Researcher: The surface our nanobody covers on YbaA, an uncharacterized protein from Escherichia coli O157:H7, is mostly helical, with contributions from strands and loops. It mixes methionines and aromatic residues with polar and charged ones.

The target sequence is: MKYVDGFVVAVPADKKDAYREMAAKAAPLFKEFGALRIVECWASDVPDGKVTDFRMAVKAEENEEVVFSWIEYPSKEVRDAANQKMMSDPRMKEFGESMPFDGKRMIYGGFESIIDE

The starting nanobody is: QVQLVESGGALVQPGGSLRLSCAASGFTLSSYLMRWYRQAPGKEREWVATIDPRGDYTAYEDSVKGRFTISRDDARNTVYLQMNSLKPEDTAVYYCAKAEGDSPFLGFMESWGQGTQVTVSS

Co-folded model of the target and the binder:
């Protein structure tokens, strides 16, 4: 059963290309440390909710679009080891210093697969 | 208000030892990955050491491995850097940093202290 890290982030619409470039550079590093698959999705049809929605979840501003992303790992153990290694890898410092979005509003977490068909 | 205050920097002779302290306030240290960085005059700030929230995982920049030890005392809300066998190239301002999260992206969004000067006379 796969283990998944999920992310939701608000990115300024005029920084879509910068976000894509950052994600493309980061993906090989995740793969190096054991990620099976990385998917980055830019908002296409994200409706507003009355109680909550994707935009509210990350406090998206009028000039921002939501990115929905995930990283698949073979297990929680592989994912935890990968995170430890990447958080001590100097190559990752560049991404934290030059993120084209407000990282404080990003939400994320780890999820166990309960259906994987 | 998140605050990190480094102390313990001094002038020492080559081969000497120092222990740096990073006192944290405005947050509970035990929930966060912590790092030490240093910046020599005219150089970019460089990573020195990392310790995870539980203290189970530590990592070091190659030039300090075996000489420096990062540790944490969560009861005192303090992170330490024990520096042994100091060399002139260790001369720098040393900064403590709090990682904002435990993911690869948020882990390098950091809150910083003001730094403490370490000088190793040559």
């Amino acid at each position: 059963m796969k283990y998944v890290d999920g992310f939701v982030v608000a990115v300024p619409a005029d920084k879509k290309d910068a976000y894509r470039e950052m994600a493309a550079k980061a993906a090989p590093l995740f793969k190096e440390f054991g990620a099976l698959r990385i998917v980055e999705c830019w908002a296409s049809d994200v409706p507003d909710g009355k109680v909550t929605d994707f935009r509210m979840a990350v406090k998206a501003e009028e000039n921002e679009e939501v990115v929905f992303s995930w990283i698949e790992y073979p297990s929680k153990e592989v994912r935890d080891a990968a995170n430890q290694k990447m958080m001590s890898d100097p190559r990752m410092k560049e991404f934290g210093e030059s993120m084209p979005f407000d990282g404080k509003r990003m939400i994320y977490g780890g999820f166990e697969s309960i259906i994987d068909e | 208000q998140v605050q990190l205050v480094e102390s313990g920097g001094a002038l020492v002779q080559p081969g000497g030892s120092l222990r740096l302290s990073c006192a944290a306030s405005g947050f509970t240290l035990s929930s966060y990955l912590m790092r030490w960085y240093r910046q020599a005059p005219g150089k970019e700030r460089e990573w020195v050491a990392t310790i995870d929230p539980r203290g189970d995982y530590t990592a070091y920049e190659d030039s300090v491995k075996g000489r420096f030890t990062i540790s944490r005392d969560d009861a005192r809300n303090t992170v330490y850097l024990q520096m042994n066998s100091l060399k002139p190239e260790d001369t720098a301002v040393y900064y403590c940093a709090k990682a904002e999260g435990d993911s690869p992206f948020l882990g390098f969004m950091e809150s910083w202290g003001q730094g403490t000067q370490v000088t190793v006379s040559s």

Modeller: The structures and outcomes here are all computed predictions, unconfirmed by experiment. Numbering runs sequentially along each chain, without an antibody scheme. Each design is compared with the baseline, meaning the best design so far.

Researcher: What does D102Y do in CDR3, the binder's third hypervariable loop?

Modeller: Predicted affinity decreases. A short, negatively charged side chain becomes a large aromatic one. Neither the starting nanobody nor this design is placed reliably on the target, so I can't trace the loss to a contact.

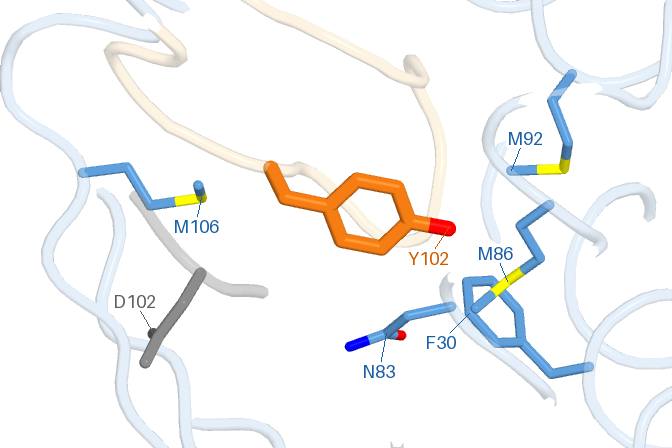
D102Y near target Phe30, Asn83 and Met86, with the old binder overlaid on the new pose, the old side chain gray, the new one orange and target residues blue. Dashes in these pictures mark polar contacts in a single prediction; the description keeps to bonds found in a majority of the models.

Researcher: And R35D, in CDR1?

Modeller: This design is less likely to bind, by the model. The mutation reverses the charge and shortens the side chain. Either could matter, but the binder's position is too uncertain to tell.

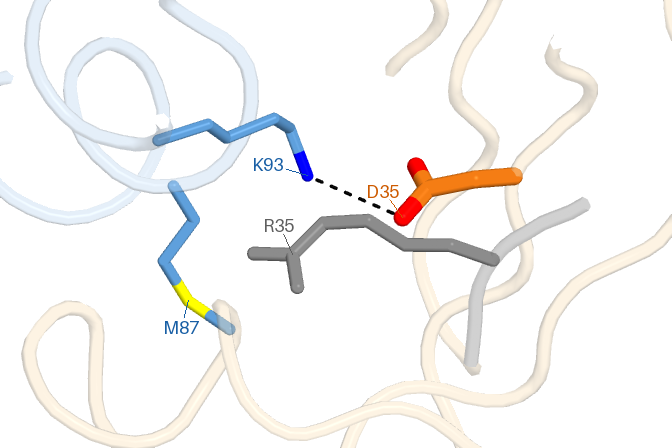
R35D beside target Met87 and Lys93.

Researcher: How does M109I fare in CDR3?

Modeller: Predicted binding is reduced. Both residues are hydrophobic, but isoleucine branches near the backbone, whereas methionine is long and flexible. Shape may therefore matter, though there is no dependable complex to check that against.

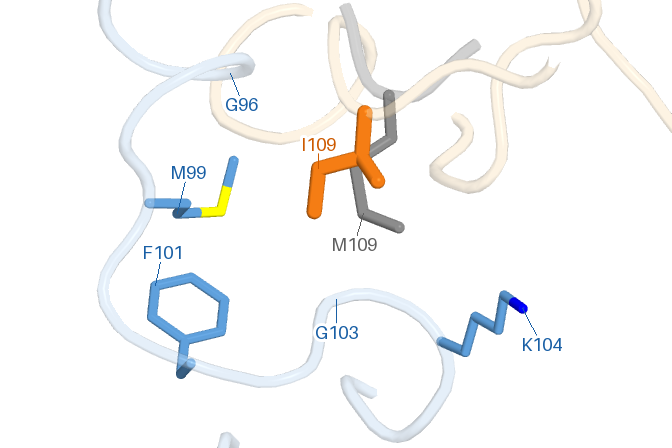
M109I with target Gly96, Met99 and Gly103.

Researcher: What about G101W, in the same loop?

Modeller: It is predicted to impair binding. Glycine allows backbone turns that other residues resist, so a bulky tryptophan might distort the loop. The contacts are unresolved for both versions.

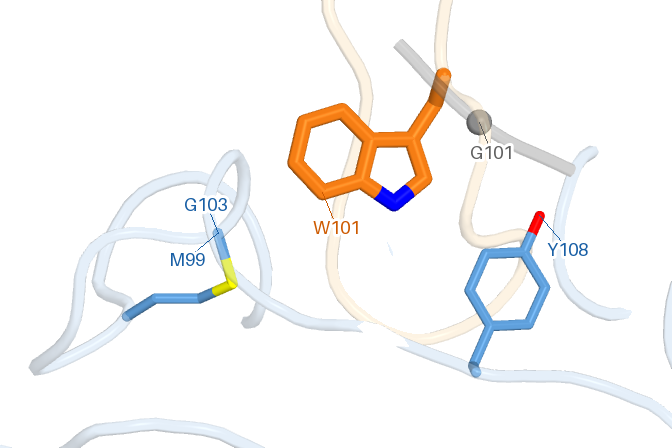
G101W near target Met99, Gly103 and Tyr108.

Researcher: Suppose CDR3 trades a ring for a polar amide, with F108Q.

Modeller: Predicted affinity is lower. Glutamine offers hydrogen bonds but gives up a broad nonpolar face. That may be the cost, although neither design has a trustworthy placement.

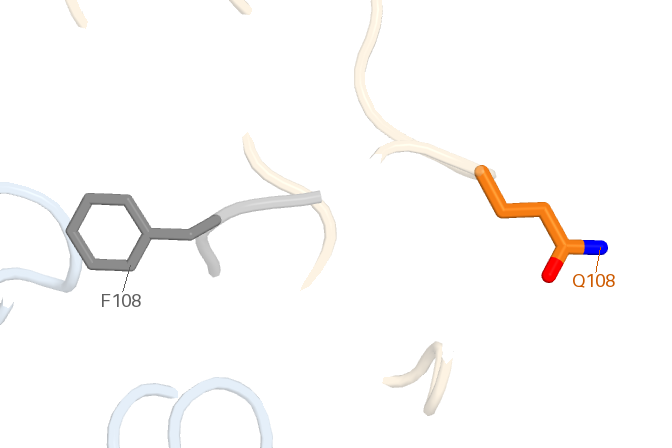
F108Q, with the old binder overlaid on the new pose and no target residue close enough to draw.

Researcher: And adding a ring to that loop, with L106F?

Modeller: That reduces predicted binding. Phenylalanine keeps leucine's hydrophobic character but is larger and flatter. With the docking uncertain before and after, a poorer fit is only a guess.

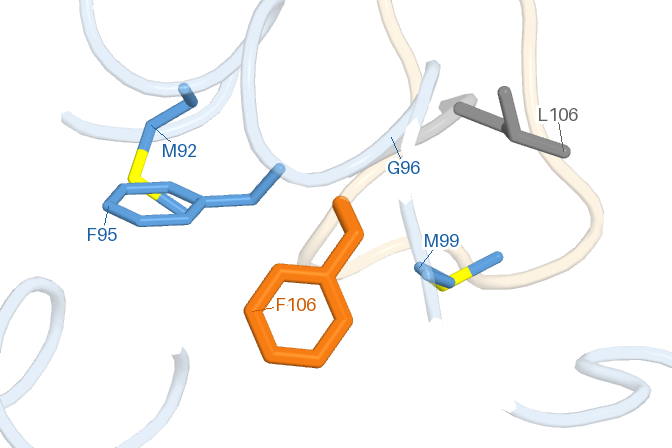
L106F near target Met92, Phe95 and Met99, with the old binder superimposed on the new pose.

Researcher: What happens with Y57F, in CDR2?

Modeller: Predicted affinity probably decreases, though the result leaves some doubt. The ring stays and only its hydroxyl goes. No reliable contacts show whether that group has a partner.

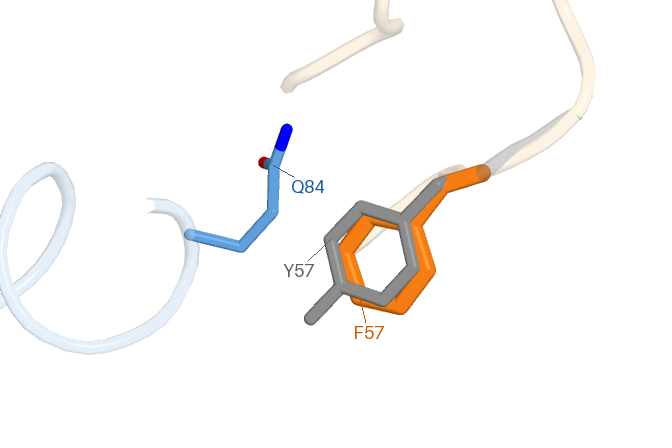
Y57F beside target Gln84, with the old binder overlaid on the new pose.

Researcher: Back in CDR3, what does D102P give?

Modeller: The model makes it less likely to bind. Proline removes the charge and constrains the backbone. Since tyrosine also loses here, aspartate itself may be useful, but the unsettled poses can't show how.

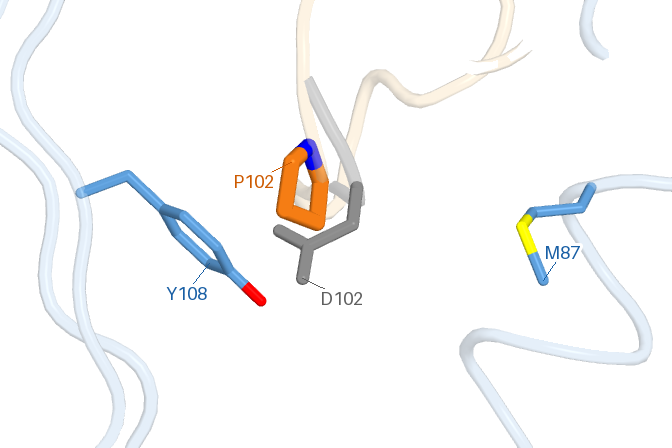
D102P with target Met87 and Tyr108.

Researcher: What if that loop loses a proline, through P104M?

Modeller: Predicted binding is reduced. A flexible chain replaces a rigid ring, perhaps loosening a useful bend. Neither complex is defined well enough to confirm that.

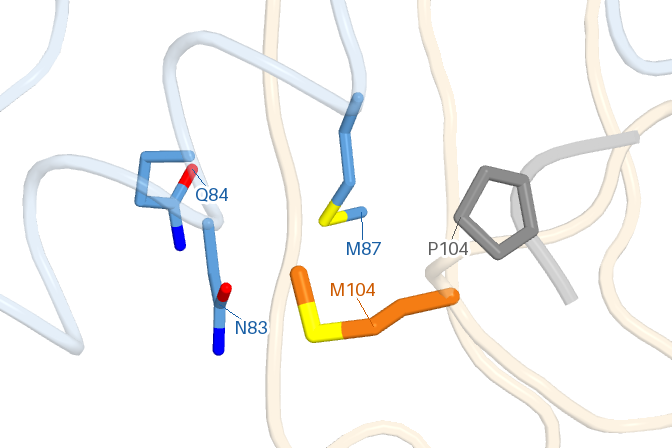
P104M near target Asn83, Gln84 and Met87, with the old binder superimposed on the new pose.

Researcher: How about T50S, in CDR2?

Modeller: Predicted binding is essentially unchanged. Serine keeps threonine's hydroxyl and drops its methyl group. The binder still lacks a clear position on the target, and the mutation is not kept.

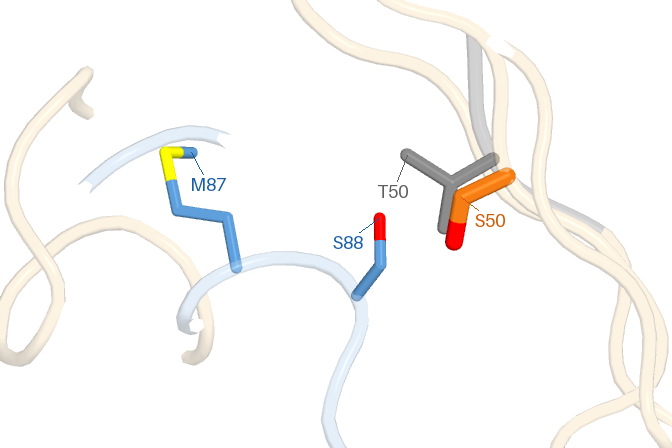
T50S beside target Met87 and Ser88.

Researcher: And Y57S, which keeps a hydroxyl in CDR2 but removes the ring?

Modeller: Predicted affinity is lower. The loss is clearer than with phenylalanine, which suggests that the ring is useful, although the contacts remain uncertain. The starting nanobody is still the baseline.

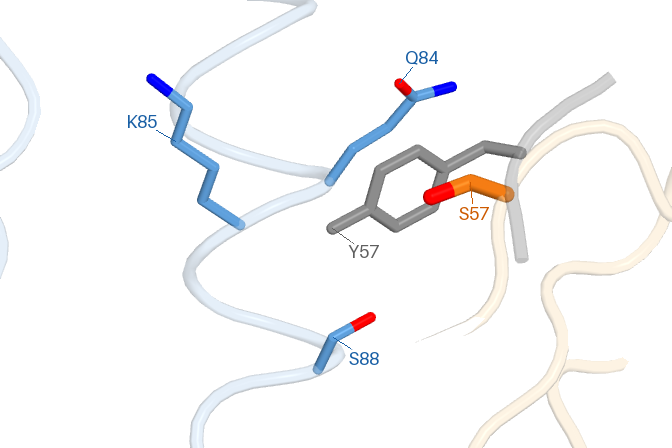
Y57S with target Gln84, Lys85 and Ser88.

Researcher: What does L33W do in CDR1?

Modeller: Predicted affinity increases greatly. With leucine the binder has no reliable placement, whereas now it settles with Trp33 against target Gln84 and Met87. The broad indole ring can cover both methionine and the nonpolar stem of glutamine, which plausibly anchors the binder on this helix. L33W is carried forward as the baseline.

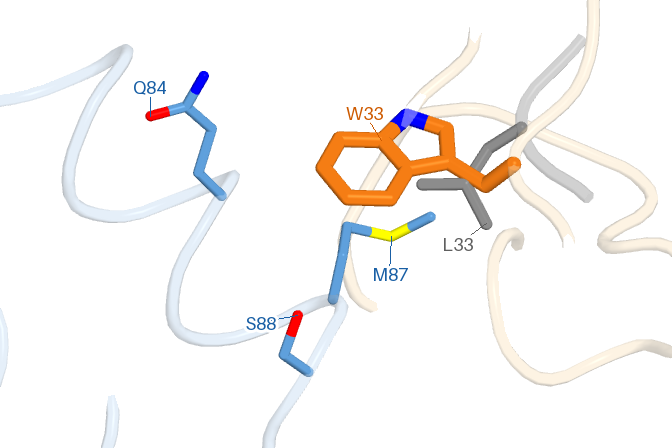
L33W beside target Gln84, Met87 and Ser88.

Researcher: On that baseline, what comes of T50Q in CDR2?

Modeller: The design is far less likely to bind, by the model. Binder Thr50 rests against target Ser88, and with glutamine the whole placement becomes uncertain. Serine is tolerated here in the starting design, so I suspect the longer side chain lacks room. Threonine stays.

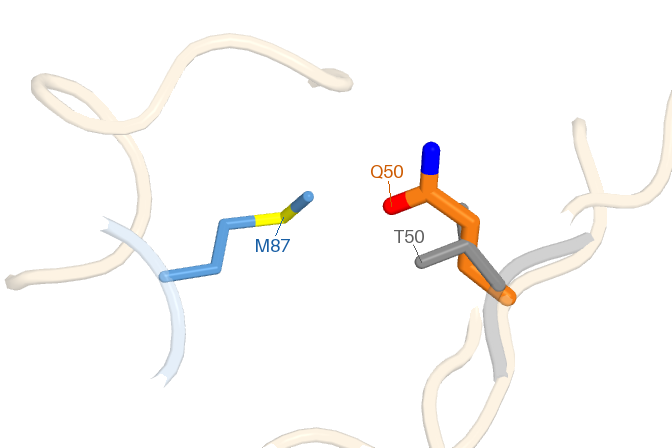
T50Q near target Met87, with the old binder overlaid on the new pose.

Researcher: And G107V, in CDR3?

Modeller: Predicted affinity decreases sharply. Binder Gly107 only grazes target Met87, and the valine design no longer docks convincingly. Its branched side chain may crowd that close approach, or the loop may need a backbone shape that favors glycine. The mutation is dropped.

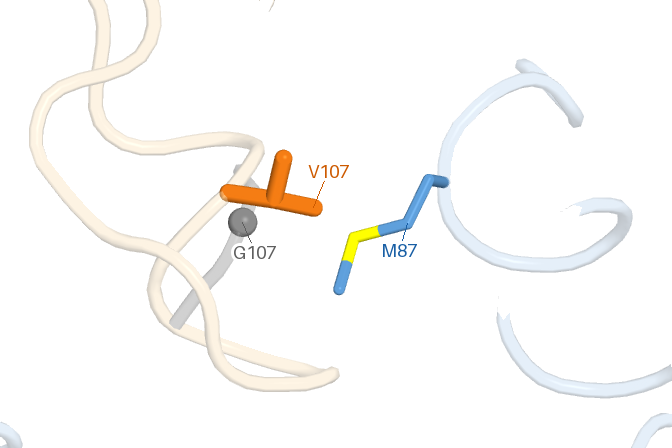
G107V beside target Met87.

Researcher: How does S103N, also in CDR3, compare?

Modeller: Predicted binding is improved. Both the old serine and the new asparagine lie against target Tyr108, so the contacts alone don't explain the gain. The larger, flat amide may fit the ring better. The baseline becomes L33W+S103N.

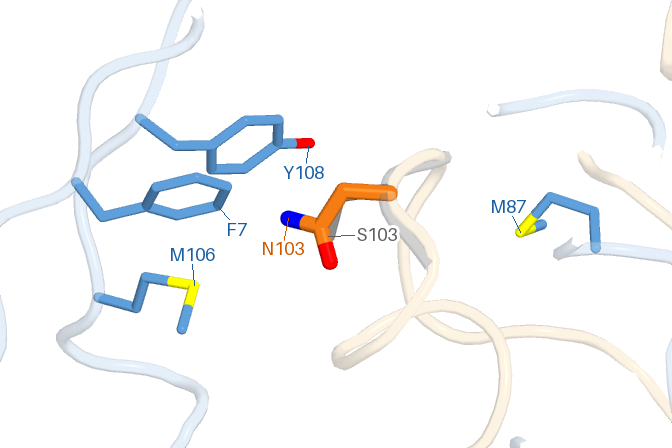
S103N with target Phe7, Met87, Met106 and Tyr108.

Researcher: What does Y57F do in this background?

Modeller: Predicted affinity stays about level. Binder Tyr57 contacts target Gln84, and phenylalanine keeps that contact while also reaching target Ser88. The hydroxyl seems dispensable here, but removing it brings no advantage, so the baseline keeps tyrosine.

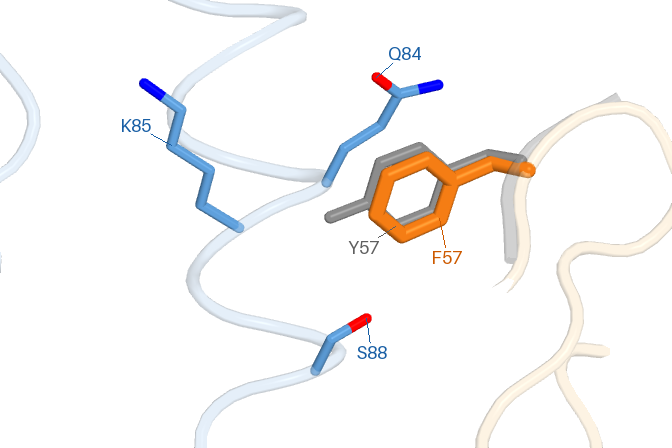
Y57F near target Gln84, Lys85 and Ser88.

Researcher: What about shortening a CDR3 side chain with L106A?

Modeller: It probably impairs predicted binding. Binder Leu106 nestles against target Gly103, Met106 and Tyr108, while alanine only brushes target Met99, Gly103 and Met106. Elsewhere, binder Phe105 gains contact with target Met106, but binder Asp102 loses its hydrogen bond to target Tyr108. Together with L106F, this suggests a space suited to a medium-sized aliphatic side chain. Leucine stays.

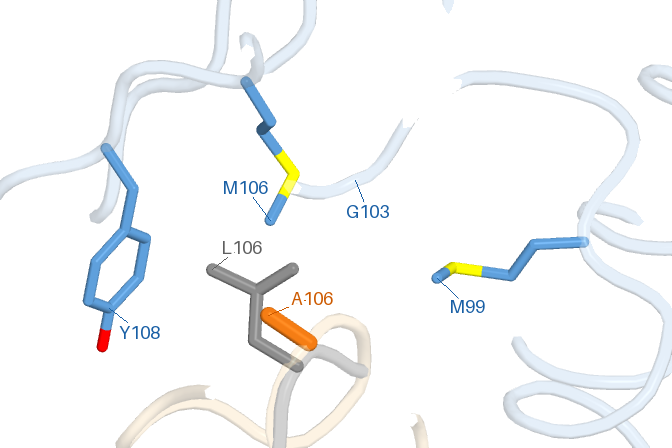
L106A with target Met99, Gly103, Met106 and Tyr108.

Researcher: And F108W, further along the loop?

Modeller: Predicted affinity is higher. Binder Phe108 touches target Met86, Met87, Met92 and Lys93. Tryptophan hydrogen-bonds to the backbone of Met86, keeps the other contacts and spreads onto target Ser88, Asp89 and Pro90. Its indole supplies both a wider face and an NH donor. Glutamine can also donate a hydrogen bond yet loses in the starting design, so the ring probably matters. The baseline is now L33W+S103N+F108W.

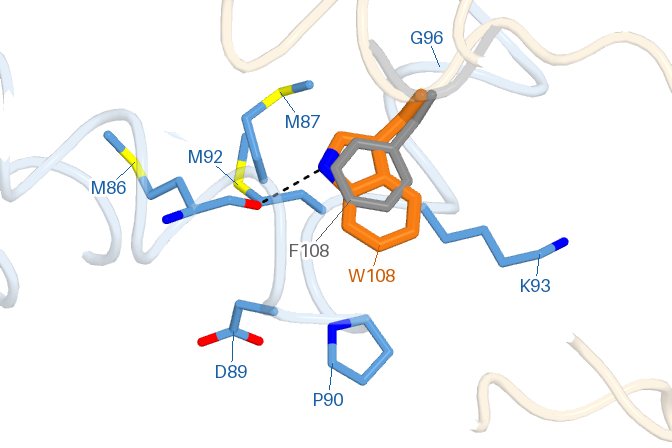
F108W among target Met86, Met87, Pro90, Met92 and Lys93.

Researcher: With that tryptophan present, how does Y57F fare?

Modeller: Predicted binding is about the same. Phenylalanine again adds target Ser88 to the Gln84 contact, while binder Thr50 loses touch with Ser88. Binder Asp102 gains a backbone hydrogen bond to target Asn83, and binder Phe105 exchanges target Phe7 for Met22. These shifts may offset one another, and tyrosine is retained.

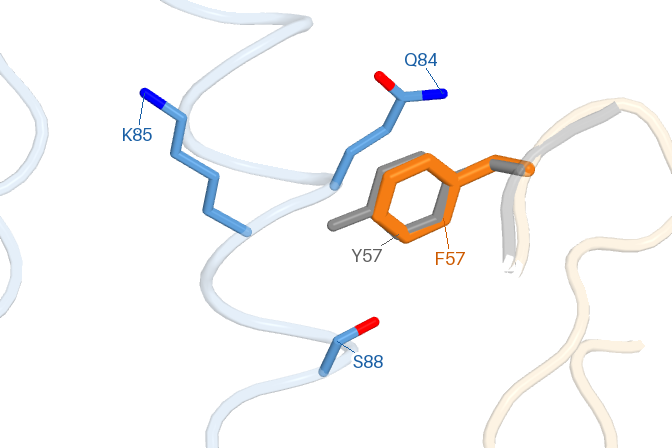
Y57F alongside target Gln84, Lys85 and Ser88.

Researcher: Which design ranks best overall?

Modeller: L33W+S103N+F108W does. Its predicted affinity is far higher than the starting nanobody's, and its modelled interface is moderately confident.

Its sequence is: QVQLVESGGALVQPGGSLRLSCAASGFTLSSYWMRWYRQAPGKEREWVATIDPRGDYTAYEDSVKGRFTISRDDARNTVYLQMNSLKPEDTAVYYCAKAEGDNPFLGWMESWGQGTQVTVSS

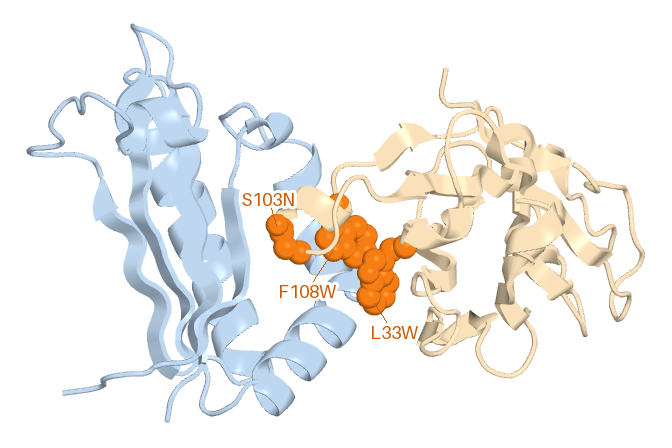
The whole final complex, with the target pale blue, the binder pale orange and the side chains changed by L33W+S103N+F108W as orange spheres.

Researcher: So what does this target want from a binder?

Modeller: The predictions favor broad aromatic side chains along the target stretch from Gln84 to Lys93. Tryptophan suits binder position 33, and also 108, where it adds a backbone hydrogen bond. Around them, binder Arg35 hydrogen-bonds to the backbone of target Met87. The framework contributes too, with binder Trp47 against target Ser88 and Pro90, and binder Tyr37 and Trp112 against target Lys93.

CDR3 supplies a largely hydrophobic surface. Binder Pro104 meets target Phe30, Asn83 and Met86, and binder Phe105 sits among target Phe7, Ala26, Phe30 and Phe95, though no mutation tests that phenylalanine. Leucine is favored at binder position 106, and flexible methionine at 109, where it lies over target Gly96, Met99 and Gly103. Target Tyr108 also takes polar partners, with binder Asp102 hydrogen-bonding to it and Asn103 resting against it.

Some binder positions appear to need small residues: glycine at 107, and threonine or perhaps serine at 50. Position 57 accepts either tyrosine or phenylalanine once Trp33 and Asn103 are present. The predictions argue most strongly against extra bulk at 50 and 107. With less structural support, they also disfavor reversing the charge at 35, removing the ring at 57 or 108, and the replacements tried for binder Gly101, Asp102, Pro104, Leu106 and Met109.